The target is a DUF317 domain-containing protein from Streptomyces: MSTTPGPHAPSPTGAPGGREWLTDCHCAEPVLHLLTEEGWSIVTDGGTNIHCTSPDGAVYVGFLPETVEAALYDTLWLVSVEDPHTGARWTQKFTAGTPAQAVAGFVAALIATPTRACPVCR

The starting design is a 72-residue minibinder: SSLEEAVEAVREYLRGEGYDLTKEEAIYLIEHMLERAQYLRERGLPLSPLARFLYAKFGVEVADEILEELLN

This is the structural model for those sequences.
């Protein structure tokens, strides 16, 4: 393998076949790679916190190990969405235990879904 | 004590940032931030504003002593 996935610690009980990433991928790289490819603004805050903003400004993704929220509430990732036309806003938080690949998948869905409102909820 | 002084300093600093922490919450935060600061310092990586504040106020040696007290 030419790429180096984050190494998993050997497990005495053995990891499920081929799905070790479910509990083992804890770096920011999968998300940062995605956002760089998509042209997001990526800014650090003088430490290791990383603040990412979508080109249209509607979506924020934070990787925030150096915050009160990470220390006290295990909020390592914060995703914030605000529709600039309606002002509707929501957030999603992920703990340090959440694999970064899963966070990247969540964010990728926000980027890749240009469809209109959910046809069921209309 | 140095820890008590750090707790009060952090609580005041974070009141300026809009957080109203209990002493216990401040202790957890100090442990987290100093542990990360030690990790980052050893690797030559940038420190957070709060870690820089603690190092500036107490010095690296006293801050490391505070962390050791918390980890025991």
């Amino acid at each position: 393998m030419s790429t180096t996935p984050g190494p998993h610690a050997p497990s005495p009980t053995g990891a499920p076949g081929g799905r070790e990433w479910l509990t083992d991928c804890h770096c920011a790289e999968p998300v940062l790679h995605l956002l760089t490819e998509e042209g997001w603004s990526i800014v650090t805050d003088g430490g290791t916190n990383i603040h990412c903003t979508s080109p249209d400004g509607a979506v924020y993704v934070g990787f925030l190990p150096e915050t009160v929220e990470a220390a006290l509430y295990d909020t390592l990732w914060l995703v914030s969405v605000e529709d600039p036309h309606t002002g509707a806003r929501w957030t999603q938080k992920f703990t340090a235990g959440t694999p970064a690949q899963a966070v990247a998948g969540f964010v990728a869905a926000l980027i890749a879904t240009p469809t209109r409102a959910c046809p069921v909820c209309r | 004590s140095s820890l008590e002084e750090a707790v009060e300093a952090v609580r005041e600093y974070l009141r300026g940032e809009g957080y109203d922490l209990t002493k216990e919450e401040a202790i957890y935060l100090i442990e987290h931030m100093l542990e990360r600061a030690q990790y980052l310092r050893e690797r030559g990586l940038p420190l957070s504003p709060l870690a820089r504040f603690l190092y500036a106020k107490f010095g690296v040696e006293v801050a490391d002593e505070i962390l050791e007290e918390l980890l025991n």

The site on the target is made of two loop segments, Gly46 to Thr48 and Pro65 to Thr67, and a helical stretch from Val68 to Tyr73. The binder meets it mainly with its second helix. Everything said here about binding comes from computed structures and outcomes, with nothing measured. Each step makes one mutation in the best design so far, called the reference.

## Step 1: Leu40Asn

The binder's Leu40, in helix 2, rests against target Thr48. How does Leu40Asn fare against the starting design?

It is predicted to fare far better, and becomes the reference. Asn40 hydrogen-bonds to target Glu66, while binder Pro46 takes up contact with Thr48. An amide probably suits this polar spot because it can donate a hydrogen bond, which leucine's side chain cannot.

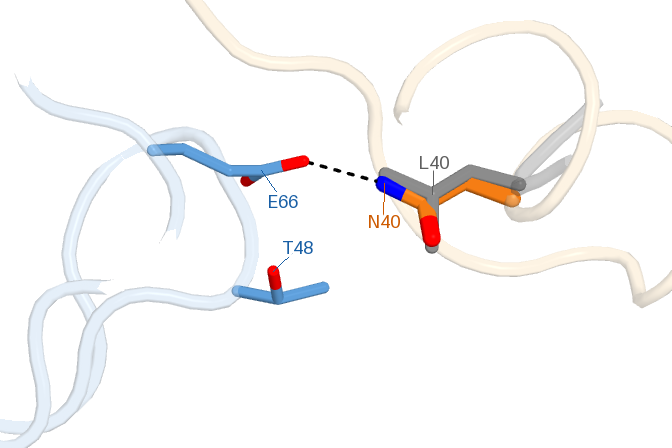
Leu40Asn, with the old side chain in gray, the new one in orange, and target Thr48 and Glu66 in blue. These views use one predicted model apiece and draw its polar contacts as dashes; some don't hold up in repeat predictions, and the text doesn't count them.

## Step 2: Leu45Gly

Leu45, in a binder loop, only grazes target Thr48. Should Leu45Gly bind worse than the reference?

Yes, far worse in the prediction, so leucine stays. The binder can no longer be placed on the target with confidence. So faint a contact hardly explains that, but glycine may leave the loop too flexible.

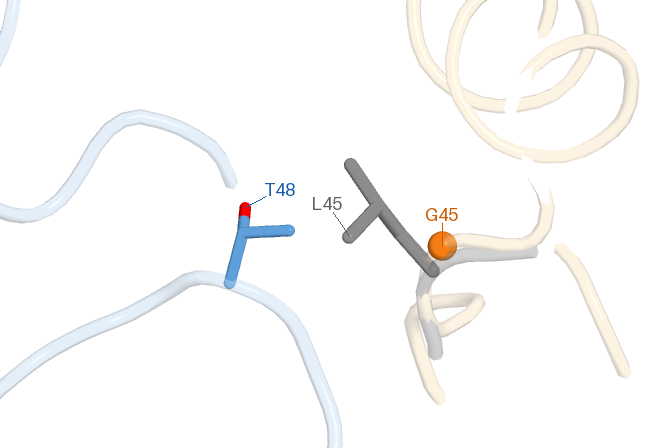
Leu45Gly beside target Thr48.

## Step 3: Met33Ala

Met33, in binder helix 2, lies against target Glu66 and Thr67. True or false: Met33Ala changes binding very little?

False. Predicted binding deteriorates sharply, no reliable bound arrangement emerges, and methionine is retained. Alanine is probably too short to fill the space between the helix and the target loop.

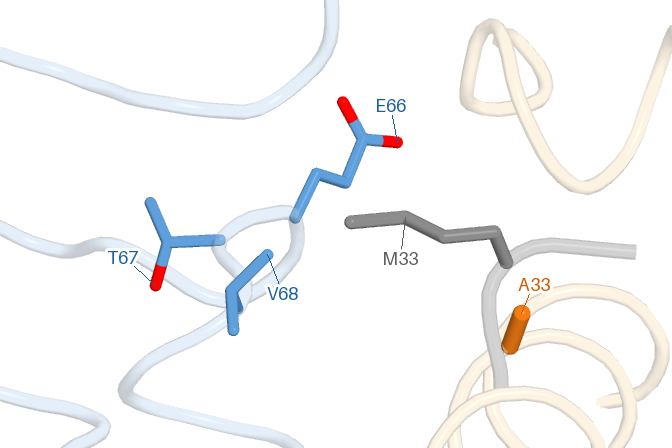
Met33Ala with target Glu66, Thr67 and Val68.

## Step 4: Leu21Trp

The binder's loop residue Leu21 brushes target Val68 and Leu72. What does Leu21Trp do to binding?

It greatly weakens predicted binding and is dropped. The model finds no convincing way to seat this variant, perhaps because the bulky indole ring does not fit where leucine does.

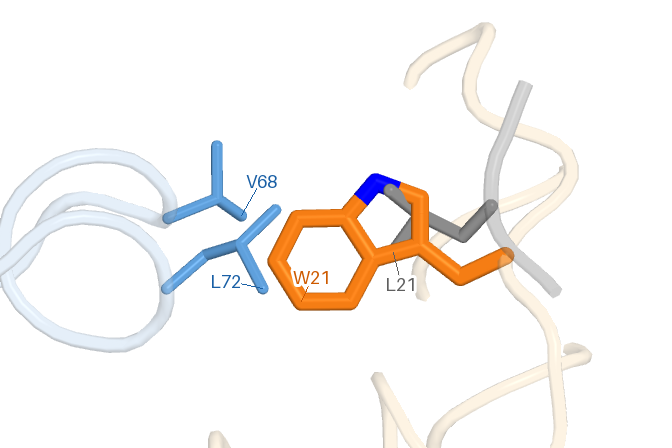
Leu21Trp near target Val68 and Leu72.

## Step 5: Ser48His

Binder Ser48 sits in a loop, touching target Glu66. How does the Ser48His variant compare with the reference?

It is expected to fare far worse, so serine remains. The binder's position becomes uncertain, leaving no new contacts to interpret. One possibility is that a ring crowds Glu66, which several other binder residues also engage.

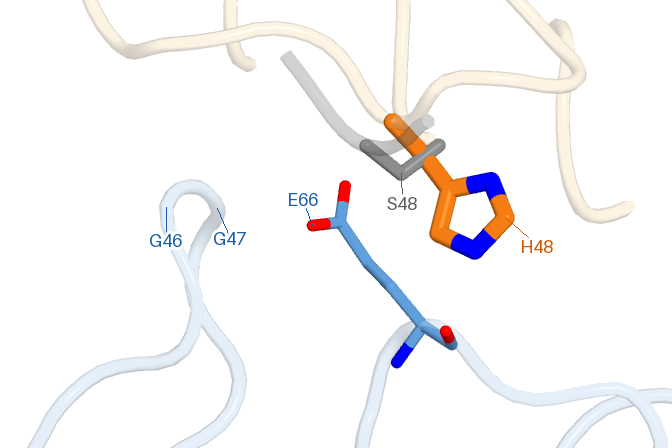
Ser48His with target Gly46, Gly47 and Glu66.

## Step 6: His32Trp

His32, in binder helix 2, hydrogen-bonds to the backbone of target Pro65 and leans on Ala71. Should we expect weaker binding from His32Trp?

Yes, it is predicted to bind worse, and the reference stands. Trp32 keeps both interactions and also reaches target Ala70, but binder Pro46 loses touch with target Thr48. The larger ring may preserve the hydrogen bond at the cost of the fit farther along the interface.

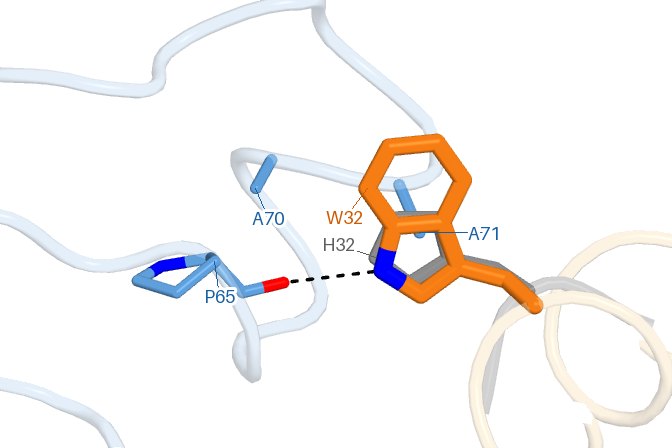
His32Trp alongside target Pro65, Ala70 and Ala71.

## Step 7: Tyr28Lys

The binder's Tyr28, also in helix 2, contacts target Leu72. Is it true that Tyr28Lys makes little difference?

No. Predicted binding improves, and Lys28 joins Asn40 in the reference. Lysine still lies against Leu72, so the contacts do not explain the gain. Its hydrocarbon stem may be enough to cover the leucine while its charged tip stays in water.

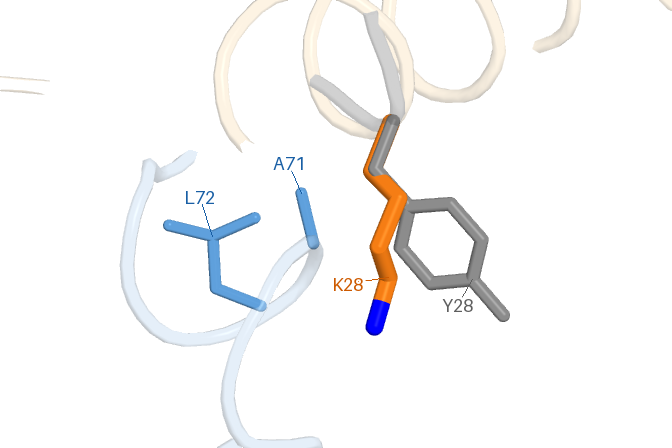
Tyr28Lys next to target Ala71 and Leu72.

## Step 8: Arg36Glu

From binder helix 2, Arg36 hydrogen-bonds to target Thr48, lies along Pro65 and Glu66, and forms a salt bridge with Glu66. What happens to binding with Arg36Glu?

It is computed to weaken greatly, so arginine is kept. Glu36 only skims Pro65 and Glu66, with neither hydrogen bond nor salt bridge, and binder Pro46 comes away from target Thr48. Reversing the charge likely turns attraction to Glu66 into repulsion.

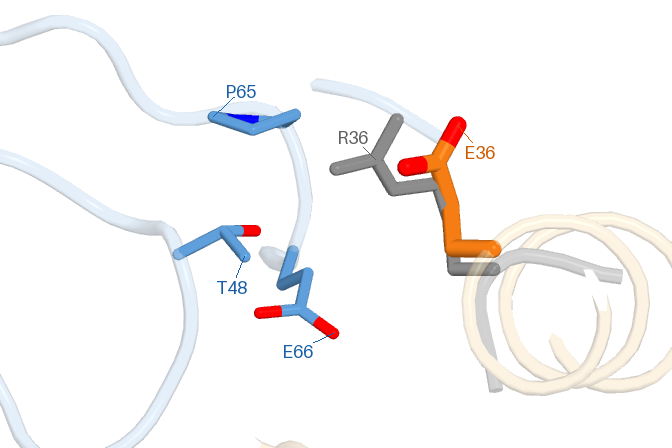
Arg36Glu with target Thr48, Pro65 and Glu66.

## Step 9: Leu29Val

Leu29, in binder helix 2, nestles against target Val68 and Ala71. How does Leu29Val fare?

It fares better in the prediction, and is carried forward with Lys28 and Asn40. Val29 keeps the contact with Ala71 and trades Val68 for Leu72. The shorter, branched side chain may sit more comfortably on this nonpolar face of the target helix.

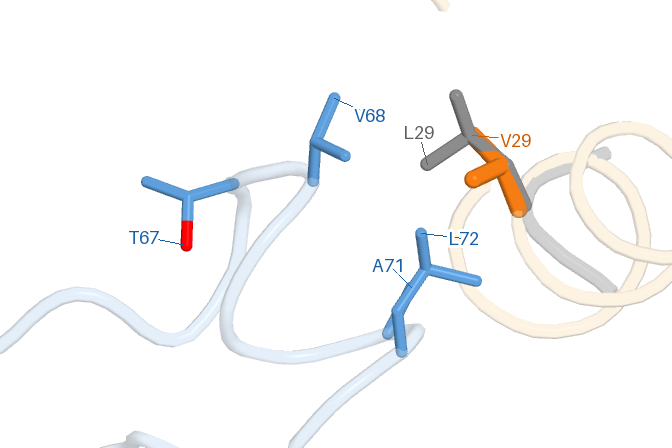
Leu29Val with target Thr67, Val68, Ala71 and Leu72.

## Step 10: Leu21Arg

Binder Leu21 still makes only glancing contact with target Val68 and Leu72 from its loop. Should Leu21Arg bind worse than the reference?

Yes, modelled binding is worse, and the mutation is set aside. Arg21 presses on target Leu72 and hydrogen-bonds to Tyr73. However, binder Leu14 loses target Val68, and binder Tyr19 loses its packing and hydrogen bond with target Glu69. As with tryptophan, a larger residue here seems to disturb its surroundings.

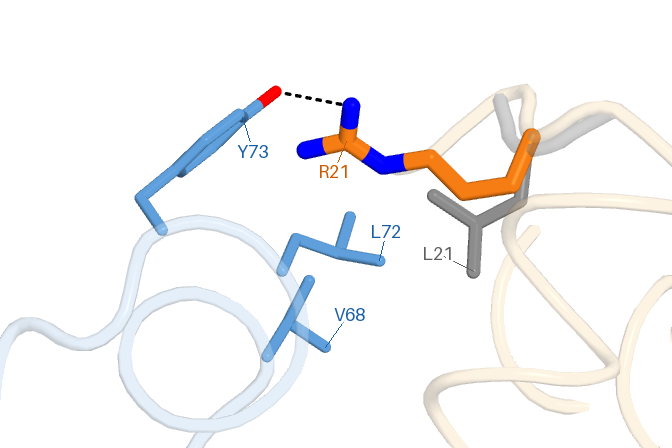
Leu21Arg near target Val68, Leu72 and Tyr73.

## Step 11: Glu25Met

Glu25, early in binder helix 2, touches target Leu72. True or false: Glu25Met leaves binding much as it is?

True, according to the prediction, so the reference is unchanged. Met25 touches the same leucine, which suggests that this contact neither needs a charge nor gains from a greasier side chain.

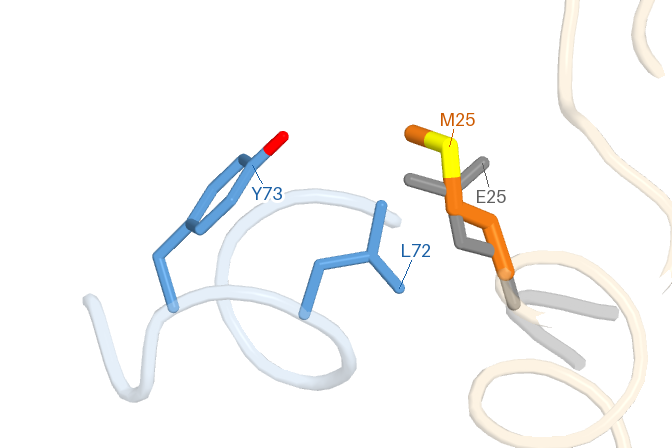
Glu25Met beside target Leu72 and Tyr73.

## Step 12: His32Ile

In the current reference, binder His32 reaches from helix 2 to target Ala70 and Ala71 and hydrogen-bonds to the Pro65 backbone. What does His32Ile do to binding?

It severely weakens predicted binding and is discarded. Ile32 retains only Ala71, and the binder shifts. Its Arg36 loses the hydrogen bond to target Thr48 and the salt bridge to Glu66, and its Pro46 also leaves Thr48. Unlike histidine and tryptophan, isoleucine has no side-chain donor for Pro65, so that bond probably helps hold the binder in register.

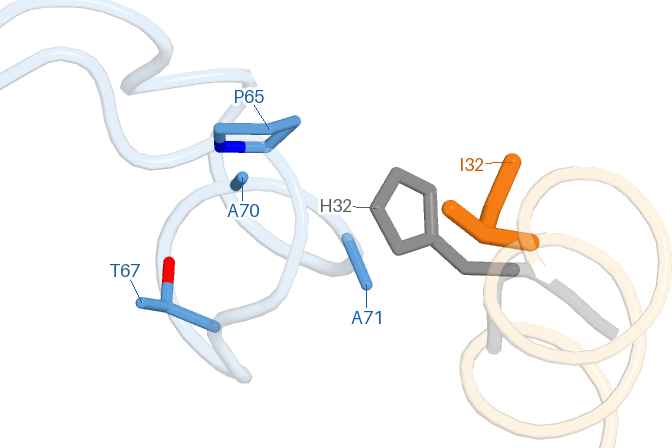
His32Ile with target Pro65, Thr67, Ala70 and Ala71.

## Step 13: Leu14Val

The binder's Leu14, in helix 1, sits against target Val68. How does Leu14Val measure up to the reference?

The two are predicted to fare about equally, and leucine stays. Val14 scarcely reaches Val68, so close packing at this position appears to contribute little by itself.

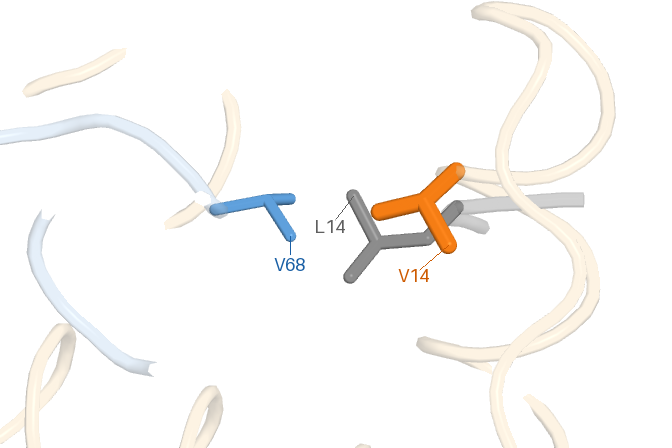
Leu14Val next to target Val68.

## Step 14: Ala56Ser

Ala56, in binder helix 3, has no consistent contact with the target. Should Ala56Ser bind any worse?

No, it is expected to bind about the same, and the reference keeps alanine. Ser56 makes no lasting contact either, and such a small change away from the interface is presumably easy to absorb.

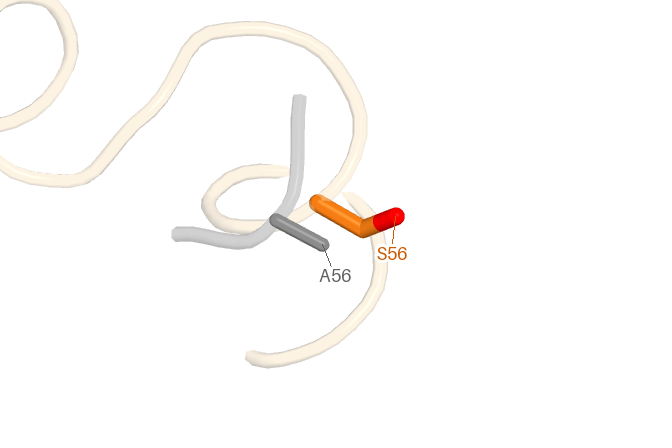
Ala56Ser, with no target residue close enough to be drawn.

## Step 15: Glu25Pro

Back in helix 2, binder Glu25 rests on target Leu72. Is it true that Glu25Pro has little effect?

Yes, computed binding is about the same, and glutamate remains. Pro25 keeps the Leu72 contact, as methionine does. Proline often disrupts helices, but is probably tolerated here because the position lies near the helix's beginning.

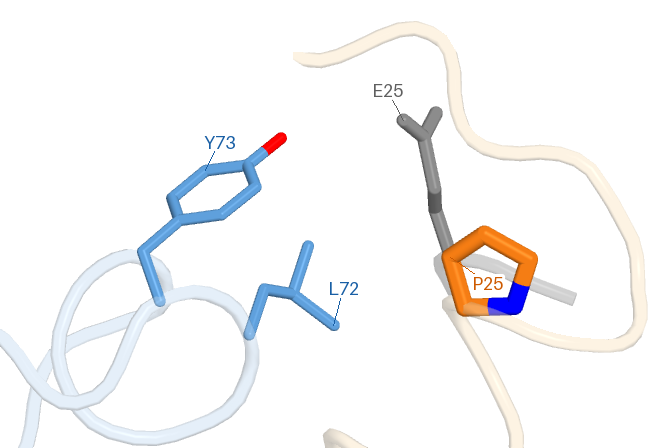
Glu25Pro alongside target Leu72 and Tyr73.

## Step 16: Leu47Gly

The binder's loop residue Leu47 lightly touches target Gly46 and Gly47. What does Leu47Gly do to binding?

Nothing notable: predicted binding holds steady, and the mutation is not adopted. Binder Gly47 forms a backbone-to-backbone hydrogen bond with target Gly46, and binder Ser48 gains a backbone hydrogen bond to target Glu66. Meanwhile, binder Pro46 loses target Gly47 and Thr48, so the gains and losses may cancel.

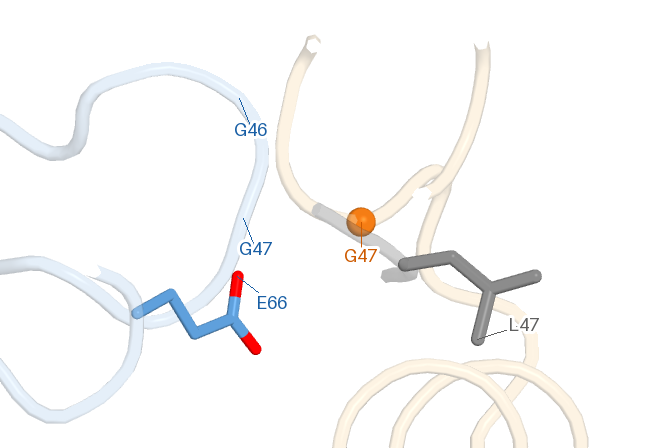
Leu47Gly with target Gly46, Gly47 and Glu66.

## The resulting design

The best design of the series carries Tyr28Lys, Leu29Val and Leu40Asn, and is predicted to bind far better than the start, with a confidently modelled interface.

Its sequence is: SSLEEAVEAVREYLRGEGYDLTKEEAIKVIEHMLERAQYNRERGLPLSPLARFLYAKFGVEVADEILEELLN

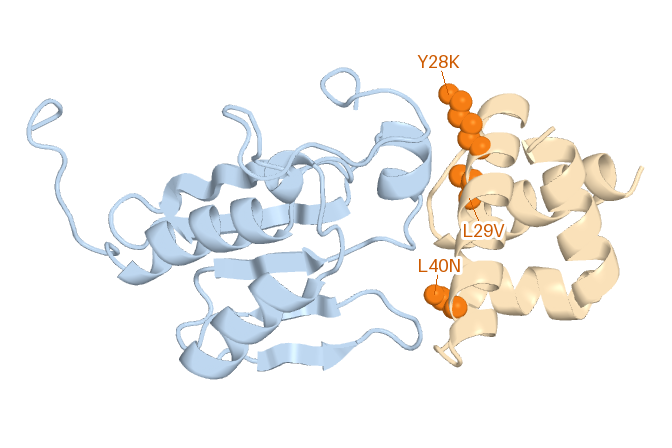
The whole final complex, with the target in pale blue, the binder in pale orange, and the side chains that differ from the start as orange spheres.

## What this target wants

The predictions favor a binder whose second helix offers polar partners to the target's loops and nonpolar surface to its helix. Around target Glu66, that means a positive Arg36, a hydrogen-bonding Asn40 and a long Met33. Binder position 32 does best with a modestly sized donor for the backbone of target Pro65, with histidine preferred over tryptophan and strongly over isoleucine. Against target Ala71 and Leu72, a compact Val29 is favored, with Lys28 also covering Leu72.

In the binder's loops, the predictions favor keeping Leu21, Leu45 and a small Ser48, however modest their contacts look. Binder positions 14, 25, 47 and 56 tolerate the substitutions tried, without clear benefit. The changes to avoid in the binder are a negative charge at 36, loss of the donor at 32, truncation at 33 or 45, and extra bulk at 21, 32 or 48.